# A minibinder at the surface of a lysozyme inhibitor

Our target was a membrane-bound inhibitor of C-type lysozyme from Aurantimonadaceae, or possibly one domain of it. The site was a patch of strands and loops, mixing aromatic and small nonpolar side chains with charged residues and exposed backbone.

The target sequence: MRRLYFRRWTPVRCLSVVGAMLVAIGGTPHAHSETVSLDLDGPVDRQSVAYECRASADAQPTSLSVEYLNMPTNNLAILPVEGSPRLFVSTLSASGAKYVSGEWVWWTKGPRGDLYSERRKESSETTVCRVTR

The starting minibinder, 92 residues long: MNELEFFEKNAEELQRRIRERGKGTAEAVARNFFRENGKSFDDFLRKLKEEAEKGRGKELIEKLANVFYEAGVYESYEEALEYVLEEIEEAQ

Predicted complex (target, then binder):
Amino acid sequence: MRRLYFRRWTPVRCLSVVGAMLVAIGGTPHAHSETVSLDLDGPVDRQSVAYECRASADAQPTSLSVEYLNMPTNNLAILPVEGSPRLFVSTLSASGAKYVSGEWVWWTKGPRGDLYSERRKESSETTVCRVTR
Amino acid sequence: MNELEFFEKNAEELQRRIRERGKGTAEAVARNFFRENGKSFDDFLRKLKEEAEKGRGKELIEKLANVFYEAGVYESYEEALEYVLEEIEEAQ
Repeated sequence: MRRLYFRRWTPVRCLSVVGAMLVAIGGTPHAHSETVSLDLDGPVDRQSVAYECRASADAQPTSLSVEYLNMPTNNLAILPVEGSPRLFVSTLSASGAKYVSGEWVWWTKGPRGDLYSERRKESSETTVCRVTR
Repeated sequence: MNELEFFEKNAEELQRRIRERGKGTAEAVARNFFRENGKSFDDFLRKLKEEAEKGRGKELIEKLANVFYEAGVYESYEEALEYVLEEIEEAQ
């Protein structure tokens, strides 16, 4: 997964030439994304799943794309939380599949996924998601 | 061969694939398995819904629930059946 680069200055090096143009390349700051290589046993099965999510019963639906990386002994999920991609790692669960990333839990059962914070349980609602077509 | 017949003949293989590839991706595994064989899981669910509306298809619904249960997706068969029925009801 990659993000694009920012632009940088290119100073003008030409001297007094008739019609010389100064080129100022202004860039906007961008968050850098990096590719990380993980030395884990493969093969890697990569699957993207699209969900429709509601942050509460009355909320408008939003789209969520989750990328799953499944390996013989490692199972990961990548999904945005609060506007930023987070890496989730599988953990023990009796039913479905539970993934964790810091305070965040992504818990799937068939077509359903629930996203919630362990730190904010009493002050925030679970985002309820379902797989779309 | 239609999606209902395909599933009926290949349910054990689907179960094995879900068990091997991870229960958290069971839905994606099912969709890919059908697609790899020129079938559509969405069409399967829709056709199964149509059969259920005519009072048929109980055996295949129960077989699908059993696939997910035996693959470890759900803690009980009853839970698996509940989710399968919900997914079929939502099928278009």

Every structure and binding effect here was computed, and none was measured in an experiment. Each variant was compared with the parent sequence, meaning the best design up to that point.

## The loop after helix 1 and the contacts around target Pro111

The first variant changed binder Gly24 to Leu, and predicted binding was much weaker. This loop glycine had just grazed the target's Tyr68, Ala97, Tyr99 and Thr108. With leucine, the binder could not be placed reliably, suggesting too little room for a bulky side chain.

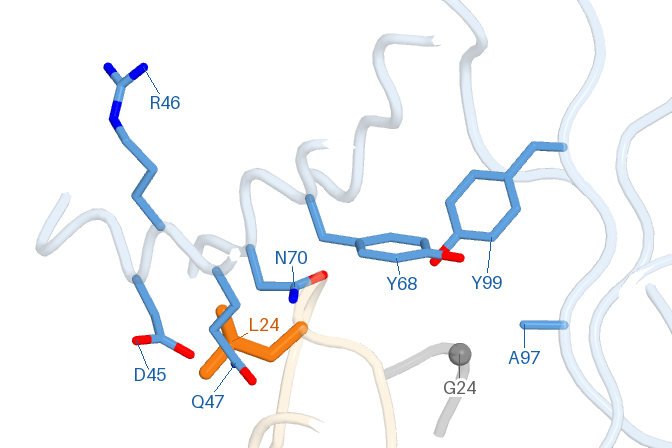
Gly24 to Leu is overlaid on the parent pose, with the old residue gray, the new one orange and target residues, including Tyr68, Ala97 and Tyr99, blue. In every panel, a dashed line is a polar contact in that particular model; the text goes by what most predictions agree on, which may be fewer bonds.

Next door, Lys23 to Leu came out far behind in the prediction. The lysine had rested against target Gly96 and Ala97 and hydrogen-bonded to the Gly96 backbone. Leucine's side chain cannot make such a bond, which may be why no dependable complex emerged.

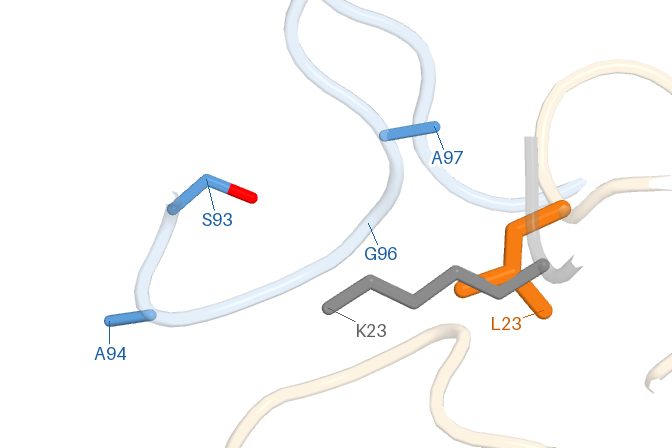
Lys23 to Leu is shown with target Ser93, Ala94, Gly96 and Ala97.

On helix 5, Glu87 to Asn was predicted to bind much more weakly. Glutamate had leaned on target Pro111, whereas the variant's placement was uncertain. Asparagine is neutral and one carbon shorter, so perhaps it lacked the reach.

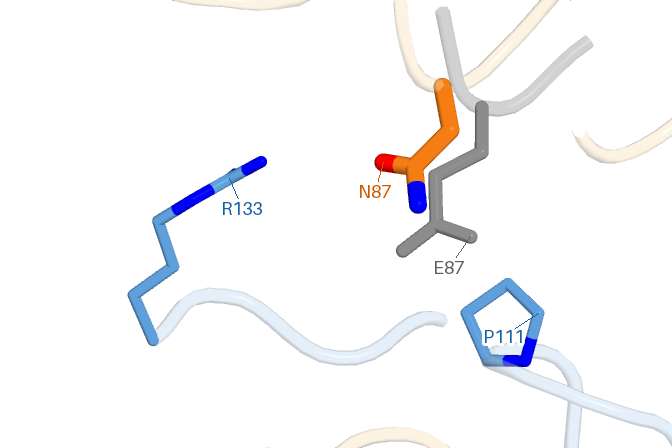
Glu87 to Asn appears beside target Pro111 and Arg133.

Back in the loop, Lys23 to Asn made predicted binding far weaker, leaving no convincing pose. Polarity alone was apparently insufficient: lysine's length probably let it lie along target Gly96 and Ala97 while reaching the backbone with its amine.

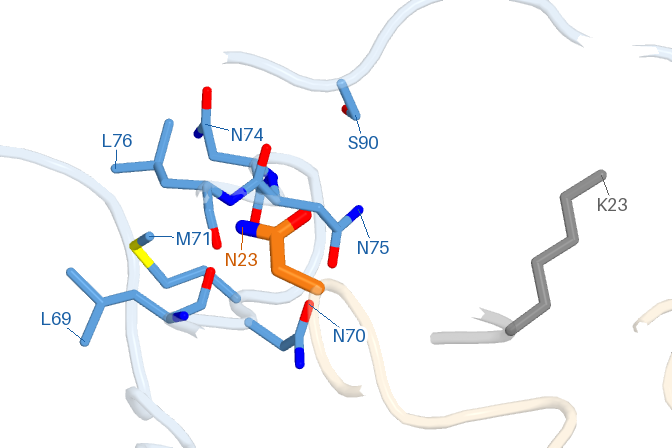
Lys23 to Asn is overlaid on the parent pose, with target residues including Asn70, Asn74 and Asn75.

A variant pairing Glu27 to Thr with Tyr74 to Gln fell far behind in the prediction. Glu27, on helix 2, had touched target Pro111 and Val131. Tyr74, in the loop before helix 5, had lain against target Lys109 and hydrogen-bonded to the Gly110 backbone. Both replacements offered less packing surface, but without a trustworthy structure or separate tests, neither could take the blame.

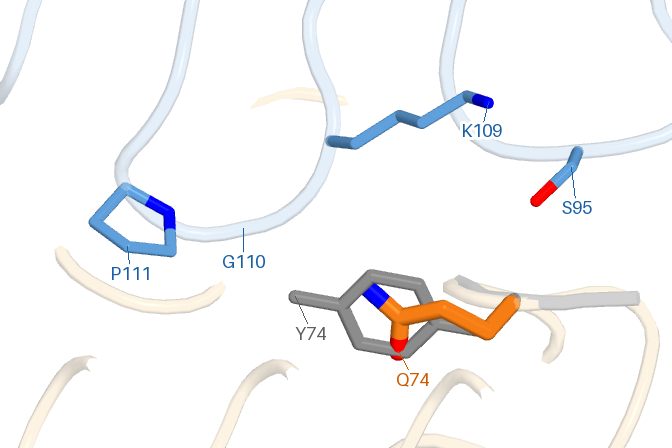
Tyr74 to Gln is overlaid on the parent pose near target Lys109, Gly110 and Pro111.

With Gly24 to Ala, predicted binding was weaker. The added methyl group did meet target Tyr68 and Thr108, but the binder shifted. Its Arg21 lost both packing and a salt bridge with target Asp45, and its Glu27 left target Pro111. Even a small addition here seemed to cost more elsewhere than it gained locally.

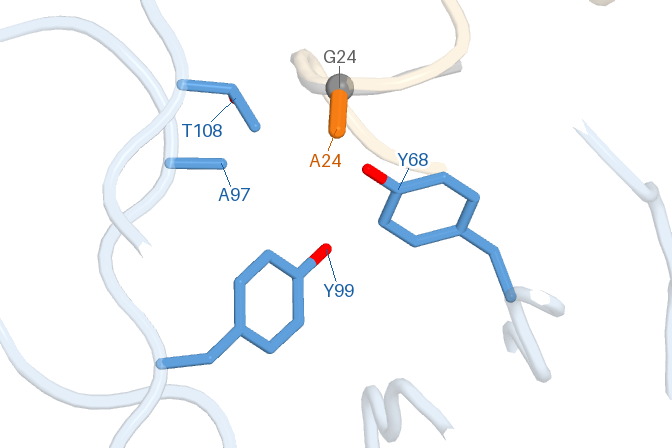
Gly24 to Ala is shown near target Tyr68 and Thr108, with the parent overlaid on the new pose.

## The loop before helix 5

Lys9 to Glu together with Glu75 to Asp came out behind in the prediction. Lys9, on helix 1, had made no lasting target contact, while Glu75 had packed against target Ala94 and Ser95, with a backbone hydrogen bond to the latter. The shorter aspartate might have fitted less well, but the pose was uncertain, and the charge reversal could also have mattered.

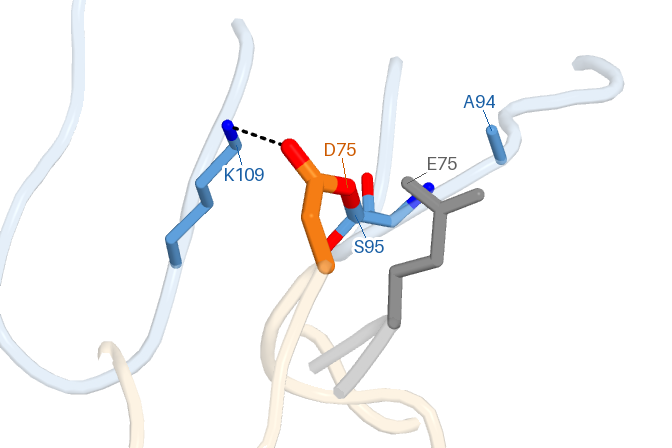
Glu75 to Asp is drawn with target Ala94, Ser95 and Lys109.

Combining Lys23 to Ala with Tyr74 to Phe gave much weaker predicted binding. These mutations removed the amine and hydroxyl that had bonded to the target backbone at Gly96 and Gly110, respectively. No reliable arrangement was found, and the two effects could not be separated.

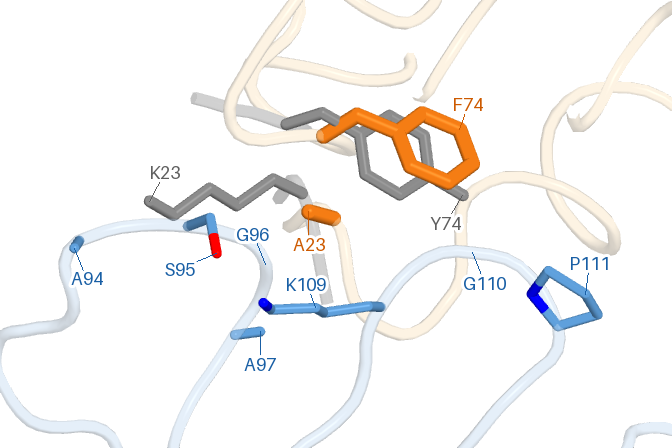
Lys23 to Ala and Tyr74 to Phe appear with target residues including Gly96, Ala97, Lys109 and Gly110.

Tyr74 to Arg, on its own, was predicted to bind far more weakly. An aromatic ring suits the hydrocarbon stem of target Lys109, whereas arginine would bring a like charge alongside it. That was a plausible cause, though the variant gave no clear pose to confirm it.

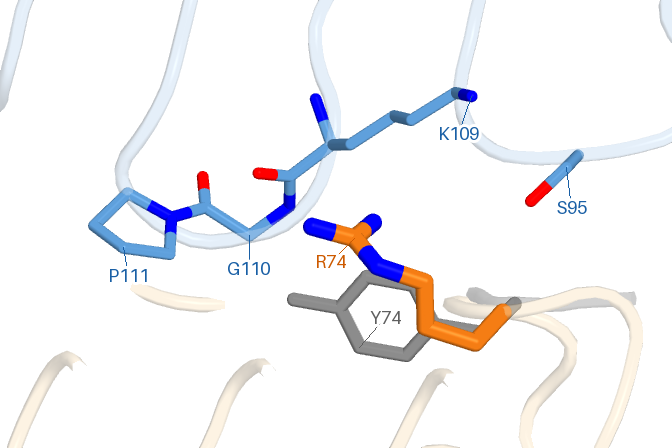
Tyr74 to Arg is overlaid on the parent pose beside target Ser95, Lys109 and Gly110.

## Helices 2 and 5 and the target's C-terminal strand

Arg31 to Met together with Glu87 to Gln made predicted binding much stronger. On helix 2, Arg31 had only brushed target Val131, while methionine settled against target Arg133. Gln87 kept the contact with target Pro111 and added a hydrogen bond to that same arginine. Removing a positive charge near Arg133 may have helped, and glutamine preserved the reach that asparagine had lacked, but the credit belonged to the pair.

Elsewhere, binder Arg21 and Gly24 gained backbone hydrogen bonds to target Gln47 and Thr108, respectively, while binder Tyr74 lost its bond to target Gly110. Both mutations were carried into the parent sequence.

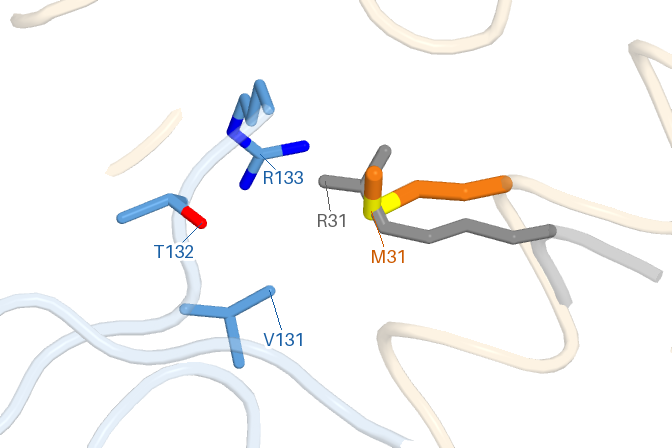
Arg31 to Met is shown with target Val131, Thr132 and Arg133.

From that parent, Met31 to Arg with Gln87 to Tyr landed far behind in the prediction. Both positions let go of target Arg133 as the binder shifted. The arginine now touched target Gln47, and the tyrosine lay on target Gly110 and Pro111, bonding to the glycine's backbone. Despite other new contacts, binder Arg21 lost its hold on target Gln47 and its packing with Asp45, suggesting a poor trade overall.

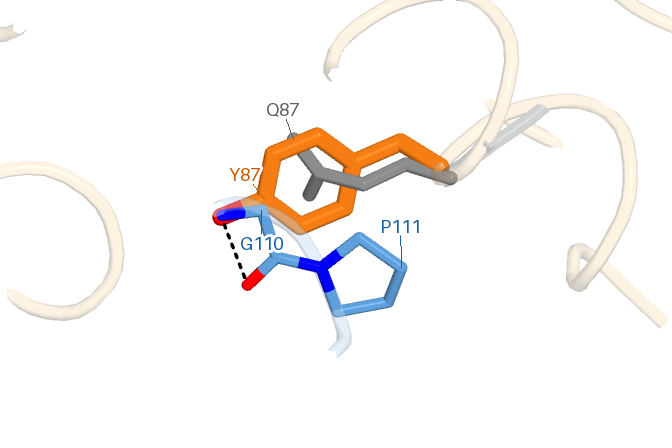
Gln87 to Tyr appears near target Gly110 and Pro111, with the parent overlaid on the new pose.

The Glu27 to Gln variant was predicted to bind more tightly. It gave up a salt bridge that Glu27 made with target Arg133 in this parent, but kept target Pro111 and Val131 and added Gly110. Binder Thr25 also gained packing with target Val49, and binder Tyr83 with Pro111, although some packing on target Asp45 and Arg133 disappeared. A neutral amide probably tolerated this largely nonpolar patch better than a charge did. Gln27 joined the parent sequence.

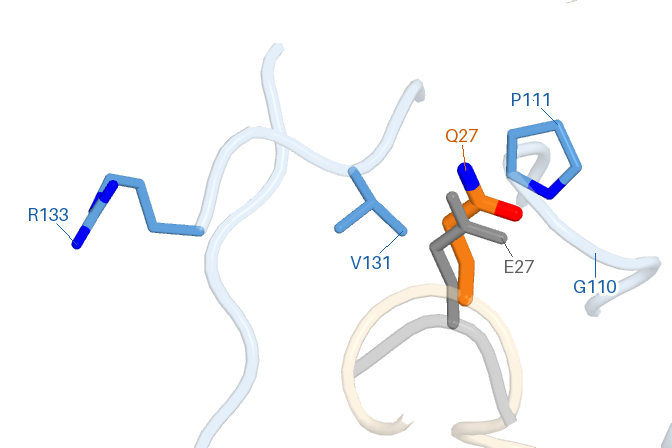
Glu27 to Gln is drawn with target Gly110, Pro111, Val131 and Arg133.

## The turn into helix 2

Changing Gly22 to Ser left predicted binding much weaker. The loop glycine had scarcely met target Asn70; serine packed against it and hydrogen-bonded to target Tyr99. However, backbone bonds vanished from binder Arg21 to target Gln47 and Asn70, and from binder Gly24 to target Thr108. Glycine may have permitted a loop shape that aligned those bonds.

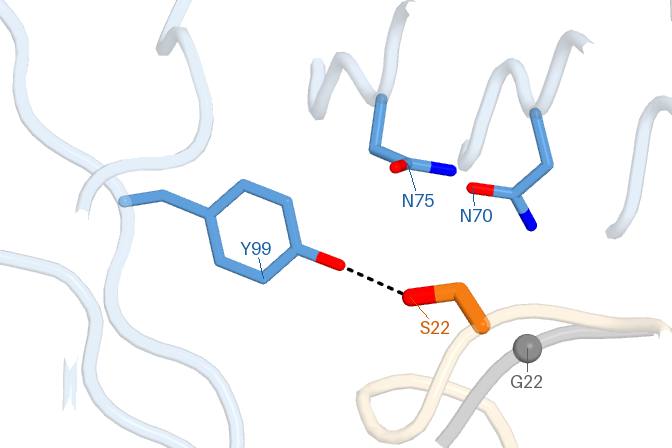
Gly22 to Ser is shown with target Asn70, Asn75 and Tyr99.

Lys23 to Pro, combined with Gln27 to Glu, came out far behind in the prediction, without a credible pose. Proline restricts the backbone and lacks the amine that had bonded to target Gly96, while glutamate restored a charge beside target Pro111. Since the previous parent had docked with Glu27, proline was the likely reason the pose was lost.

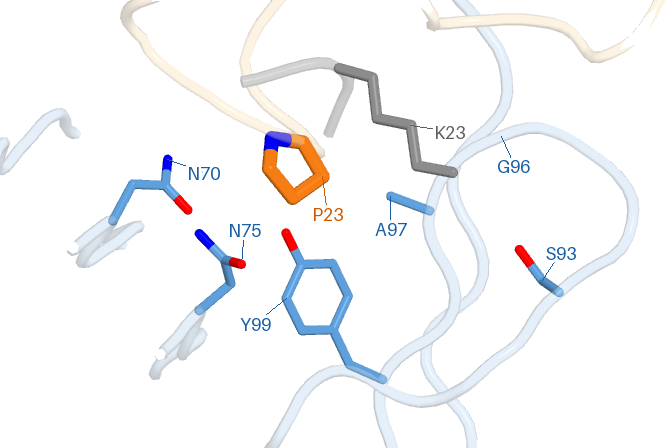
Lys23 to Pro appears with target residues including Gly96, Ala97 and Tyr99.

For Met31 to Ala, predicted binding was far weaker. In this parent, methionine rested on target Val131, while alanine made no sustained contact. Packing of binder Thr25 on target Val49 and of binder Tyr83 on target Pro111 also disappeared, so the long side chain seemed to help seat the wider interface.

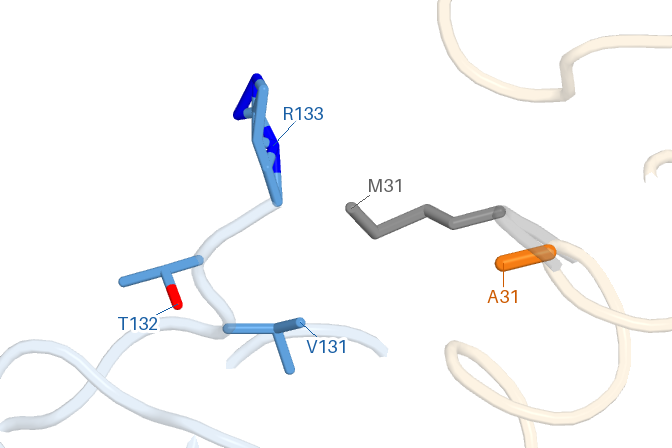
Met31 to Ala is drawn beside target Val131, Thr132 and Arg133.

Thr25 to Val was predicted to bind much more weakly. This loop threonine had touched target Gln47, Val49 and Tyr68 and hydrogen-bonded to Gln47. Valine, similar in shape but with a methyl replacing the hydroxyl, lost that bond and the Val49 contact, and binder Arg21 also parted from Gln47. The hydroxyl probably helped organize this corner.

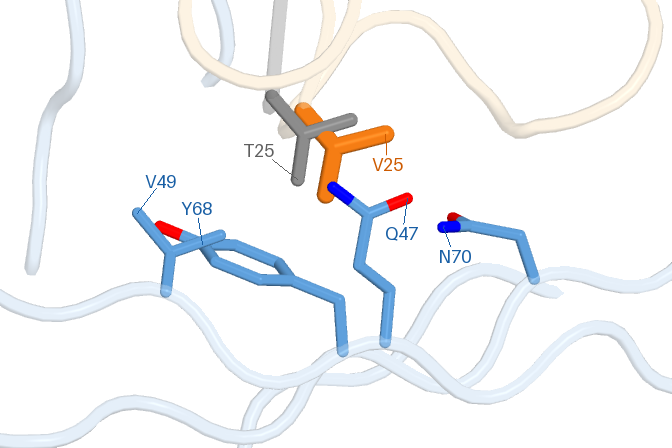
Thr25 to Val is shown with target Gln47, Val49, Tyr68 and Asn70.

## The whole interface

The best design carried Glu27 to Gln, Arg31 to Met and Glu87 to Gln. Its interface was confidently modelled, and its predicted binding was much stronger than that of the starting design.

Its sequence: MNELEFFEKNAEELQRRIRERGKGTAQAVAMNFFRENGKSFDDFLRKLKEEAEKGRGKELIEKLANVFYEAGVYESYEEALEYVLEQIEEAQ

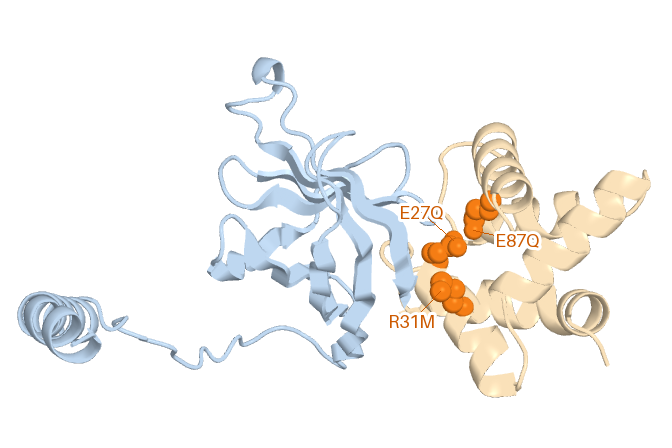
The final complex shows the target in pale blue, the binder in pale orange and the mutated side chains as orange spheres.

So what did this target want? The predictions favored a closely fitted binder loop, with glycines at 22 and 24, a long hydrogen-bond donor in Lys23 and a small hydroxyl side chain in Thr25. Facing target Pro111 and Val131, they favored neutral side chains with reach: Gln27, Met31 and Gln87, the last supported only as part of a pair. They also preferred aromatic Tyr74 against target Lys109. Salt bridges from binder Arg21, Glu79 and Glu86 to target Asp45, Lys109 and Arg130, respectively, rounded out the interface, though those positions were never varied.

The predictions argued against enlarging the loop glycines, shortening the side chains at 23, 31 or 87, removing the hydroxyl at 25, or putting arginine at 74. Above all, they favored preserving the loop's backbone hydrogen bonds over gaining a new local contact at their expense.